Interviewer: The binder covers a patch of loops, strands and helices on the ribonuclease P protein component from Bacteroidota.

The target sequence is: MSVLKYTFPKEERLKSRKKLQELFSSGKRIYAGPLKLLYVSEPAQAGFVKCGVGANGRYFKKAVDRNRIKRLLREAYRLQQHSLKEHALKQSTNLSVFLLFTGKELPDYGSIYESVEIALQKLLKQLNEVAV

The starting antibody Fv is: VH: QVQLVQSGAEVKKPGASVKVSCKASGYTFNVGMINWMRQAPGQGLEWMGWIHLGDRKTTYADKFQGRVTFTLDTSISTAYMELSRLRSDDTAVYYCARGDLEPLGNAFAYWGQGTLVTVSS VL: DVVMTQSPLSLPVTLGQPASISCRSSQSLVNDYGLNFLHWYLQKPGQSPQLLIYLASYRYSGVPDRFSGSGSGTDFTLKISRVEAEDVGVYYCMQNLQNPVTFGQGTKLEIK

The two are predicted to dock like this:
């Protein structure tokens, strides 16, 4: 049941300054190794996911290193995004998600892919677990 | 199997309030939305709003803002719609409805049987 | 508000013949995933509406394959390849991309 593509175009990327401020001030947090996932959710008929990525500027002073980490995060998300998009569409939810790499060393793609996988699995578990 | 069972027909006078229940069975009553619609005799469907089951947030169509309230009682898997200051043009069949996992995009796969509310002096 | 306009509003059809119902929206119903948030329902006499087609073209489980949906953006079509007696009722298109959720006026299908 996949009506969704493996694309991650600019429209699906979280860029709103106001939403990013909300995420970092009051968003929920999930940890997967060196990866921190922040999210907020709100009800919507036509559910949608926006996802942003980042690297910790304290550990990576060079823009080229931060941009490489961001590229790895986007590619790993792009390949694993379908379950989250399906959740949003099925459960009437808009999700704003931010993937922050907090490790101290430049990661390889394999480790980023695994961390994103674990983070998204934990996120889906939390989204399906609602207090009675 | 998923069912939405609504409360029975009501006759009200103008100025009164009505509270329609919508009891769910056969699915988890803490995700997704309950949507409320109405249909005046011989007329089409009109959306009144929704209540999100996870966080109880509501959205009401502007026409009903200030007169309608959606609530939940999760202990009995029941949603409620209360419409106040009734007028004769509120005479309609009122429906609850929701989506499911198969029809993506929150298409309304499940509908209650409808509750006729008649407003007459 | 997104205005949904159906045509025709009354559709008499001979049994076994095809039928086609148009729905036009005042705004595009395509989201950023490329999905059209347009759904079709049938309300048989004396019954609640039932879902036929979701996201413009996907047939809901249990709906006969003589029903099909097509279209994108602002123009959508529901087709019945061979009308049967049980297809009698009022057909509605609905958009839920934007609040308020809005329905078309309905198309009453009758056997002539």
């Amino acid at each position: 049941m996949s009506v969704l593509k493996y694309t991650f175009p600019k429209e699906e990327r979280l860029k709103s300054r106001k939403k990013l401020q909300e995420l970092f001030s009051s968003g929920k947090r999930i940890y997967a190794g060196p990866l921190k996932l922040l999210y907020v959710s709100e009800p919507a008929q036509a559910g949608f996911v926006k996802c942003g990525v980042g690297a910790n500027g304290r550990y990576f002073k060079k823009a080229v290193d931060r941009n490489r980490i961001k590229r790895l995060l986007r590619e790993a998300y792009r390949l694993q995004q379908h379950s989250l998009k399906e959740h949003a569409l099925k459960q009437s939810t808009n999700l704003s998600v931010f993937l922050l790499f907090t490790g101290k060393e430049l990661p390889d793609y394999g480790s980023i892919y695994e961390s994103v996988e674990i983070a998204l699995q934990k996120l889906l578990k939390q989204l399906n677990e609602v207090a009675v | 199997q998923v069912q939405l069972v609504q409360s029975g027909a009501e006759v009200k006078k103008p100025g009164a309030s009505v509270k329609v229940s919508c009891k769910a069975s056969g699915y988890t009553f803490n995700v997704g939305m309950i949507n409320w619609m109405r249909q005046a005799p011989g007329q089409g469907l009109e959306w009144m709003g929704w209540i999100h089951l996870g966080d109880r947030k509501t959205t009401y169509a502007d026409k009903f803002q200030g007169r309608v309230t959606f609530t939940l009682d999760t202990s009995i898997s029941t949603a409620y719609m209360e419409l106040s200051r009734l007028r004769s043009d509120d005479t309609a069949v009122y429906y609850c409805a929701r989506g499911d996992l198969e029809p993506l995009g929150n298409a309304f796969a499940y509908w209650g049987q409808g509750t006729l509310v008649t407003v007459s002096s | 508000d997104v205005v949904m306009t159906q045509s025709p509003l009354s559709l008499p059809v001979t049994l076994g013949q095809p039928a086609s119902i148009s729905c036009r929206s005042s705004q595009s119903l395509v989201n950023d995933y490329g999905l059209n948030f347009l759904h079709w329902y049938l309300q048989k006499p004396g019954q609640s509406p039932q879902l036929l087609i979701y996201l413009a073209s996907y047939r809901y489980s249990g709906v006969p394959d003589r029903f099909s949906g097509s279209g994108s953006g602002t123009d959508f079509t529901l087709k019945i390849s061979r009308v049967e007696a049980e297809d009698v009722g009022v057909y509605y298109c609905m958009q839920n991309l934007q609040n308020p959720v809005t329905f078309g006026q309905g198309t009453k299908l009758e056997i002539k």

How do they meet?

Designer: Mainly along target residues P43 to F48 and L89 to S92. All structures and binding outcomes here come from computation, with nothing measured. Numbering is sequential along each chain. Antibody residues are marked heavy or light, and unmarked ones are the target's. Each step is compared with the template, the best design so far.

Interviewer: Suppose we introduce heavy N106S, light L35F and light F37L. What happens to binding?

Designer: Heavy N106 hydrogen-bonds to Q45 and S92, light L35 touches V3 and L89, and light F37 touches A46 and L89. Predicted binding falls sharply, so the template stays. No reliable bound arrangement emerges, leaving no contacts to show which replacement is responsible.

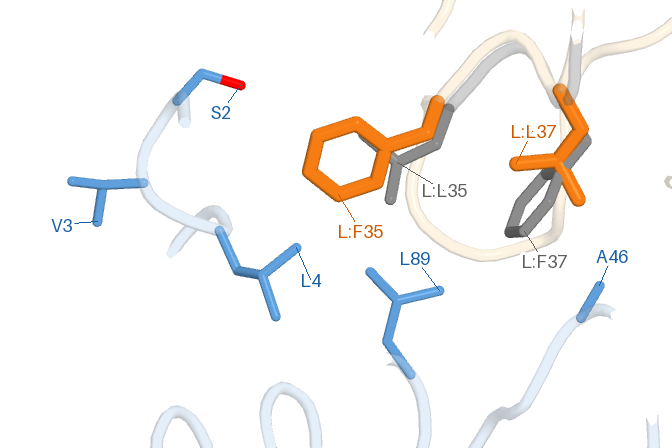
Light L35F and F37L near target V3, A46 and L89, with old side chains gray, new ones orange and target residues blue. Here and below, any dashes link polar atoms that lie close in one sampled model; some don't hold up in repeat predictions, and the text doesn't count them.

Interviewer: Does heavy D55F bind better or worse than the template?

Designer: The aspartate rests against P43. Predicted binding is better, and this becomes the template. Phenylalanine covers S41, E42, P43 and T93, while heavy H52 gains hydrogen bonds to the Q91 and S92 backbone, and the heavy G32 backbone bonds to Q91. A ring probably suits this patch better than a negative charge near E42.

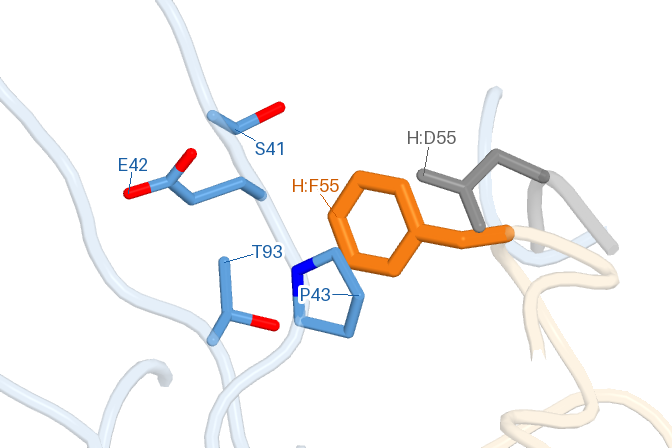
Heavy D55F with target S41, E42, P43 and T93.

Interviewer: Are heavy V31K and light D32I expected to increase affinity?

Designer: The valine contacts Q91, and the aspartate E11 and F48. Yes, an increase is expected, and both carry forward. Lysine keeps Q91 and hydrogen-bonds to N128, including its backbone. Isoleucine meets E12 and F48, though light Y33 loses L89. The new bonds may help, as may removing an acid beside glutamates, but their effects aren't separated.

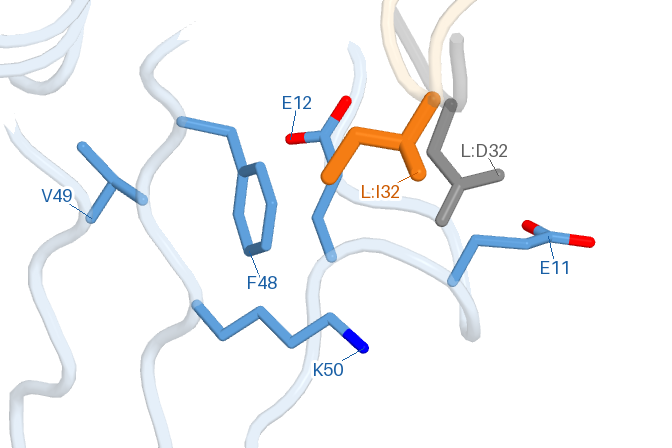
Light D32I with target E11, E12 and F48.

Interviewer: What happens with heavy M33H?

Designer: Methionine spans P43, A44, Q45 and S92. Predicted binding stays put, as does the template. Histidine only grazes S92, and heavy K31 and light F37 lose contacts. Heavy W50 picks up A44 and S92, which may compensate.

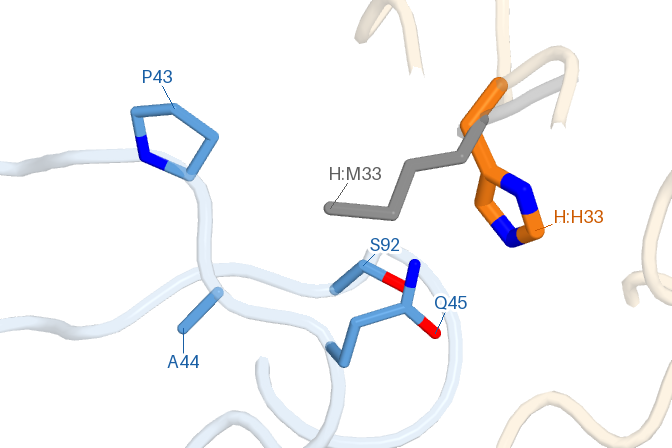
Heavy M33H with target P43, A44, Q45 and S92.

Interviewer: Is a variant with light F37W and light Y58W better or worse?

Designer: The phenylalanine lies against A46 and L89, the tyrosine against V3. It is predicted to bind about the same, so neither is kept. The tryptophans preserve those contacts, and light W37 adds Q45, while light L35 loses L89. Both sites seem to accept a larger ring without profiting.

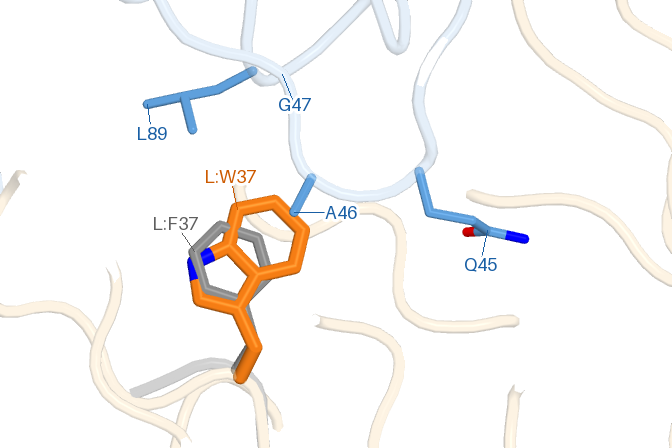
Light F37W with target Q45, A46 and L89.

Interviewer: Should heavy N106L, light F37R and light V101Q raise affinity?

Designer: The asparagine bonds to Q45 and S92, the phenylalanine meets A46 and L89, and the valine touches Q45. No, a decrease is expected, and the template stands. Leucine contacts L89, arginine hydrogen-bonds to the Q45 and A46 backbone, and glutamine bonds to Q45. Those gains may not repay the lost bonds from heavy N106 and from heavy N35 to Q45.

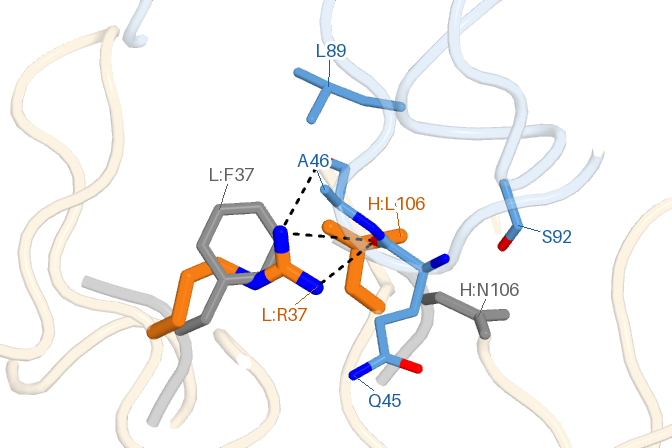
Heavy N106L and light F37R with target Q45, A46, L89 and S92.

Interviewer: What does heavy H52L do to binding?

Designer: Histidine sits against P43 and S92 and bonds to the Q91 and S92 backbone. Predicted binding drops steeply, so histidine stays. Leucine retains only P43, while heavy M33 loses A44 and heavy F55 loses S41 and E42. Its side chain cannot hydrogen-bond, which probably removes an anchor that also positions its neighbors.

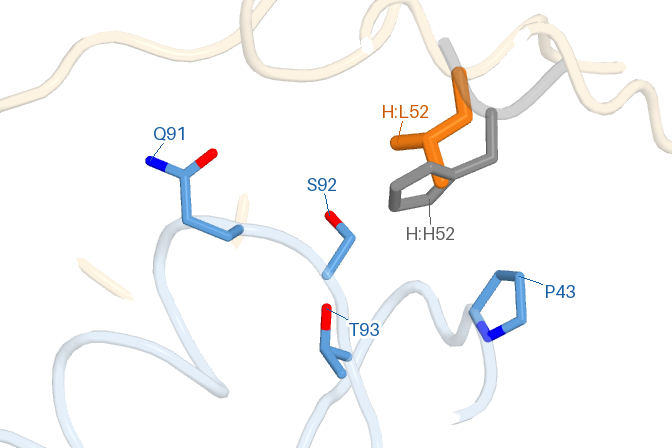
Heavy H52L with target P43, Q91 and S92.

Interviewer: How do heavy M33L, heavy D100N and light N99D together compare with the template?

Designer: The methionine covers P43 to Q45 and S92, the aspartate has no lasting contact, and the asparagine brushes Q45. Modelled binding is about the same, and none is adopted. Leucine keeps Q45 and S92. The other two engage the target no more than before, which may explain why their charge changes show little effect.

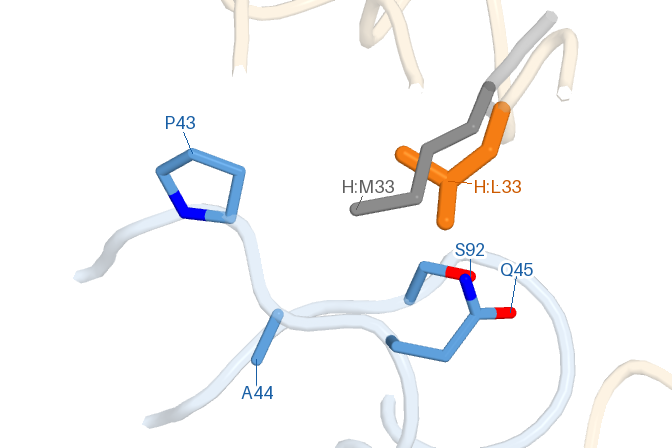
Heavy M33L with target P43, A44, Q45 and S92.

Interviewer: Is heavy L104V expected to increase affinity?

Designer: Leucine contacts V3, L89 and K90. No change is expected, and the template remains. Valine reaches the same residues, so a shorter hydrophobic side chain apparently suffices.

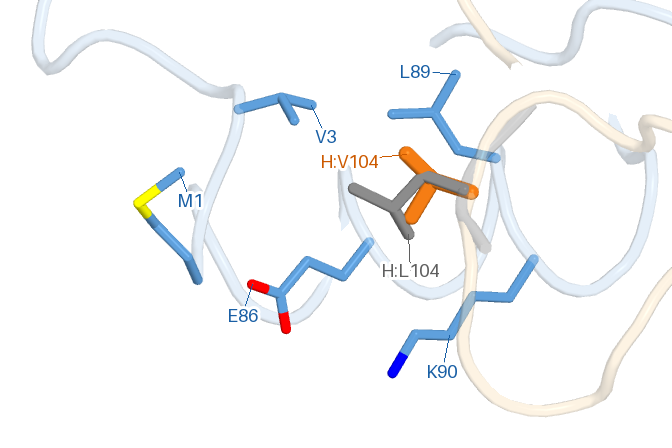
Heavy L104V with target V3, L89 and K90.

Interviewer: What if we introduce light L97W?

Designer: Leucine just skims A46. Predicted binding decreases, so it is set aside. Tryptophan presses more fully on A46 and light I32 gains E11, while heavy K31 loses its bond to the N128 backbone. That bond also disappears in neutral steps, so the contacts don't explain the decline.

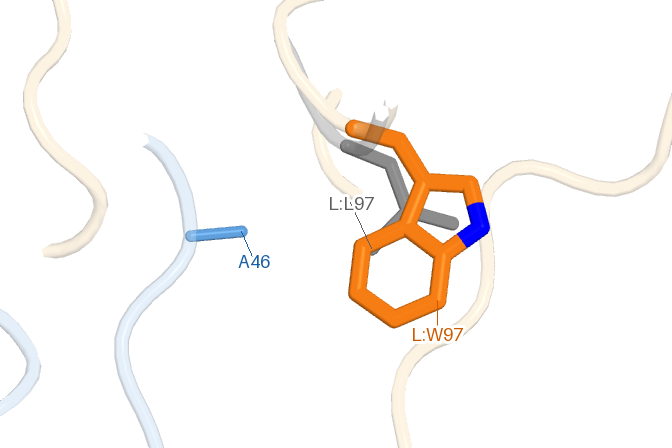
Light L97W with target A46.

Interviewer: Is heavy M33F with heavy W50I better or worse?

Designer: Methionine lies along P43 to Q45 and S92, and tryptophan against P43 and Q45. Predicted binding is far worse, and neither is kept. Both new side chains miss P43 but retain the other contacts. Heavy N35 loses its Q45 bond and heavy H52 lets go of S92, although light N99 gains a bond to Q45. The pair may disturb those polar anchors, but neither replacement can be blamed alone.

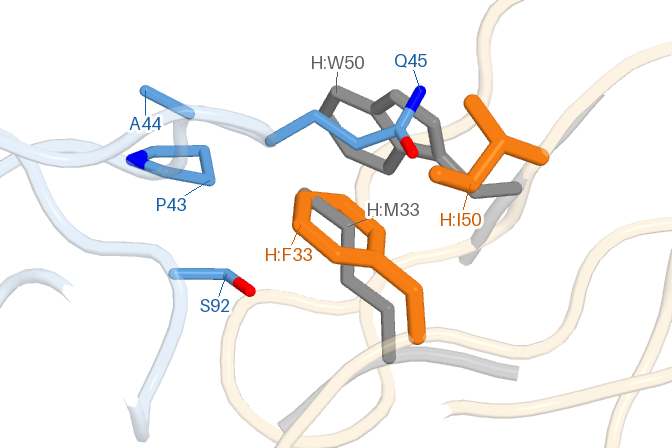
Heavy M33F and W50I with target P43, A44, Q45 and S92.

Interviewer: Would light N31Y raise affinity?

Designer: Asparagine makes only glancing contact with L89. No, a decrease is expected, and the template holds. Tyrosine settles against F48 with no contacts lost elsewhere, so the reason is unclear.

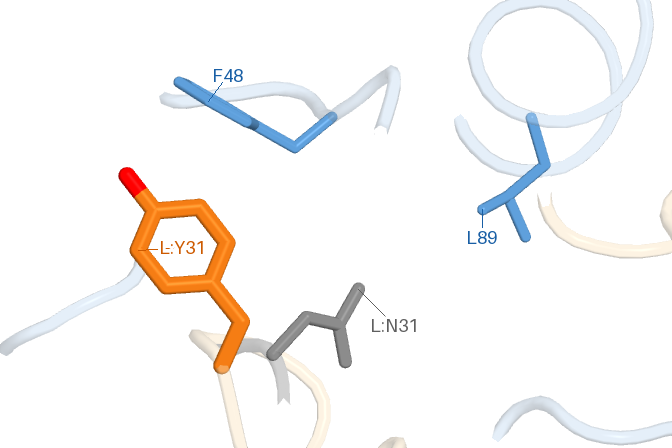
Light N31Y with target F48 and L89.

Interviewer: What happens with heavy M33L alone?

Designer: Again, methionine touches P43, A44, Q45 and S92. Computed binding is essentially unchanged, so methionine stays. Leucine holds Q45 and S92, suggesting that this position need not reach P43 and A44.

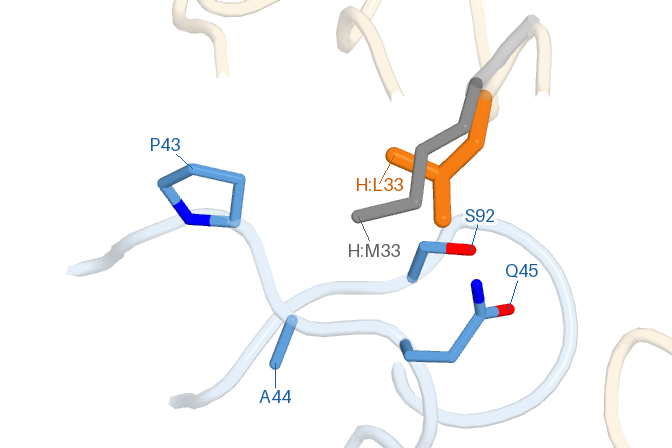
Heavy M33L beside target P43, A44, Q45 and S92.

Interviewer: Is the combination of heavy W50S, heavy P103L and light N99D better or worse?

Designer: Tryptophan contacts P43 and Q45, proline has no consistent partner, and asparagine grazes Q45. Predicted binding is better, and all three enter the template. Their own contacts are faint: serine and aspartate with Q45, leucine with L89 and K90. Elsewhere, heavy L104 gains E86, heavy G105 bonds backbone to backbone with L89, and light Y33 regains L89. Heavy K31 and heavy G32 lose hydrogen bonds, and light I32 loses E12. A better fit around L89 may be the reason, though no single replacement can take the credit.

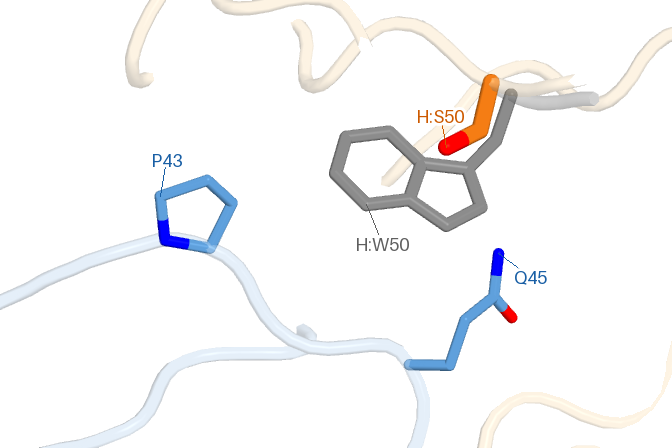
Heavy W50S with target P43 and Q45.

Interviewer: Is heavy S50N expected to increase affinity?

Designer: Serine scarcely reaches Q45. No change is expected, so serine stays. Light N96 picks up Q45, but the new asparagine remains as marginal as serine, which probably explains the tie.

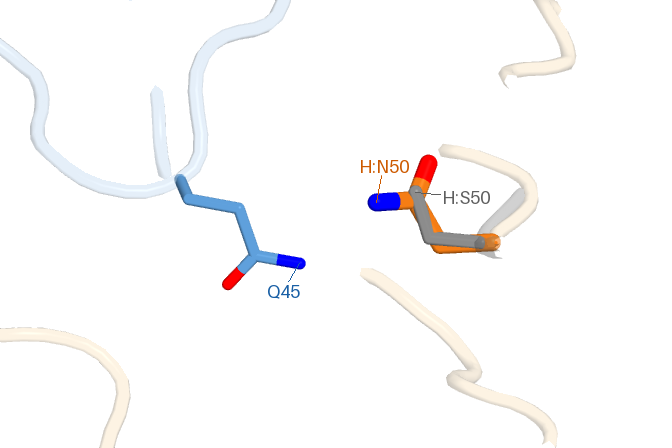
Heavy S50N with target Q45.

Interviewer: What happens on introducing light D99I and light V101Y?

Designer: Aspartate brushes Q45, and valine rests against it. Predicted binding decreases, and neither carries forward. Both new residues contact Q45, tyrosine with a hydrogen bond, but heavy M33 loses P43, A44 and Q45. The added bulk may crowd this target loop.

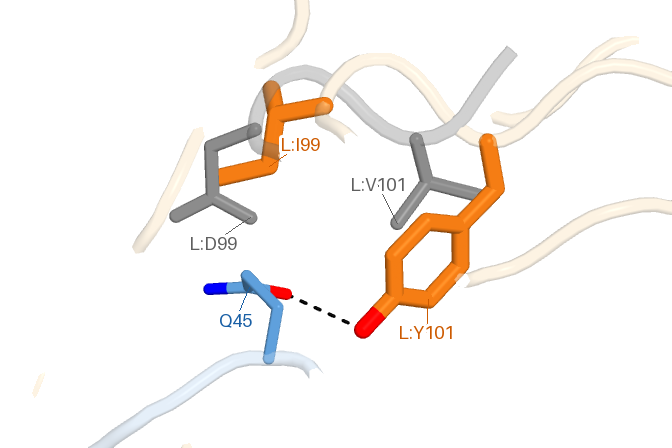
Light V101Y and D99I with target Q45.

Interviewer: Which design comes out best overall?

Designer: The one carrying heavy V31K, W50S, D55F and P103L with light D32I and N99D. It is predicted to bind far better than the start, with a confidently modelled interface.

Its sequence is: VH: QVQLVQSGAEVKKPGASVKVSCKASGYTFNKGMINWMRQAPGQGLEWMGSIHLGFRKTTYADKFQGRVTFTLDTSISTAYMELSRLRSDDTAVYYCARGDLELLGNAFAYWGQGTLVTVSS VL: DVVMTQSPLSLPVTLGQPASISCRSSQSLVNIYGLNFLHWYLQKPGQSPQLLIYLASYRYSGVPDRFSGSGSGTDFTLKISRVEAEDVGVYYCMQNLQDPVTFGQGTKLEIK

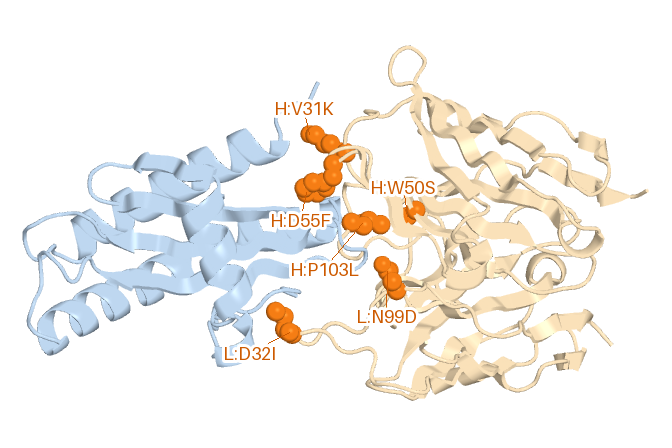
The whole final complex, with the target pale blue, the binder pale orange and side chains that differ from the start as orange spheres.

Interviewer: So what does this target want from a binder?

Designer: The predictions most clearly favor an aromatic ring at heavy 55, over S41 to P43, and histidine at heavy 52, bonding to the Q91 and S92 backbone. Combined replacements suggest keeping heavy N35 and heavy N106 as polar partners for Q45, with compact light V101 alongside. Lysine at heavy 31 and isoleucine at light 32 are favored as a pair.

Around V3, F48 and L89, the modelled interface relies on hydrophobic and aromatic side chains at heavy 104 and light 33, 35 and 58, plus the heavy G105 backbone. Light 37 accepts phenylalanine or tryptophan, heavy 33 tolerates leucine or histidine, and heavy 50 can be small and polar, at least alongside heavy L103 and light D99.

The predictions disfavor stripping out the polar anchors, putting large rings at light 31 or 97, and adding bulk at light 99 and 101 together, even where that creates new contacts.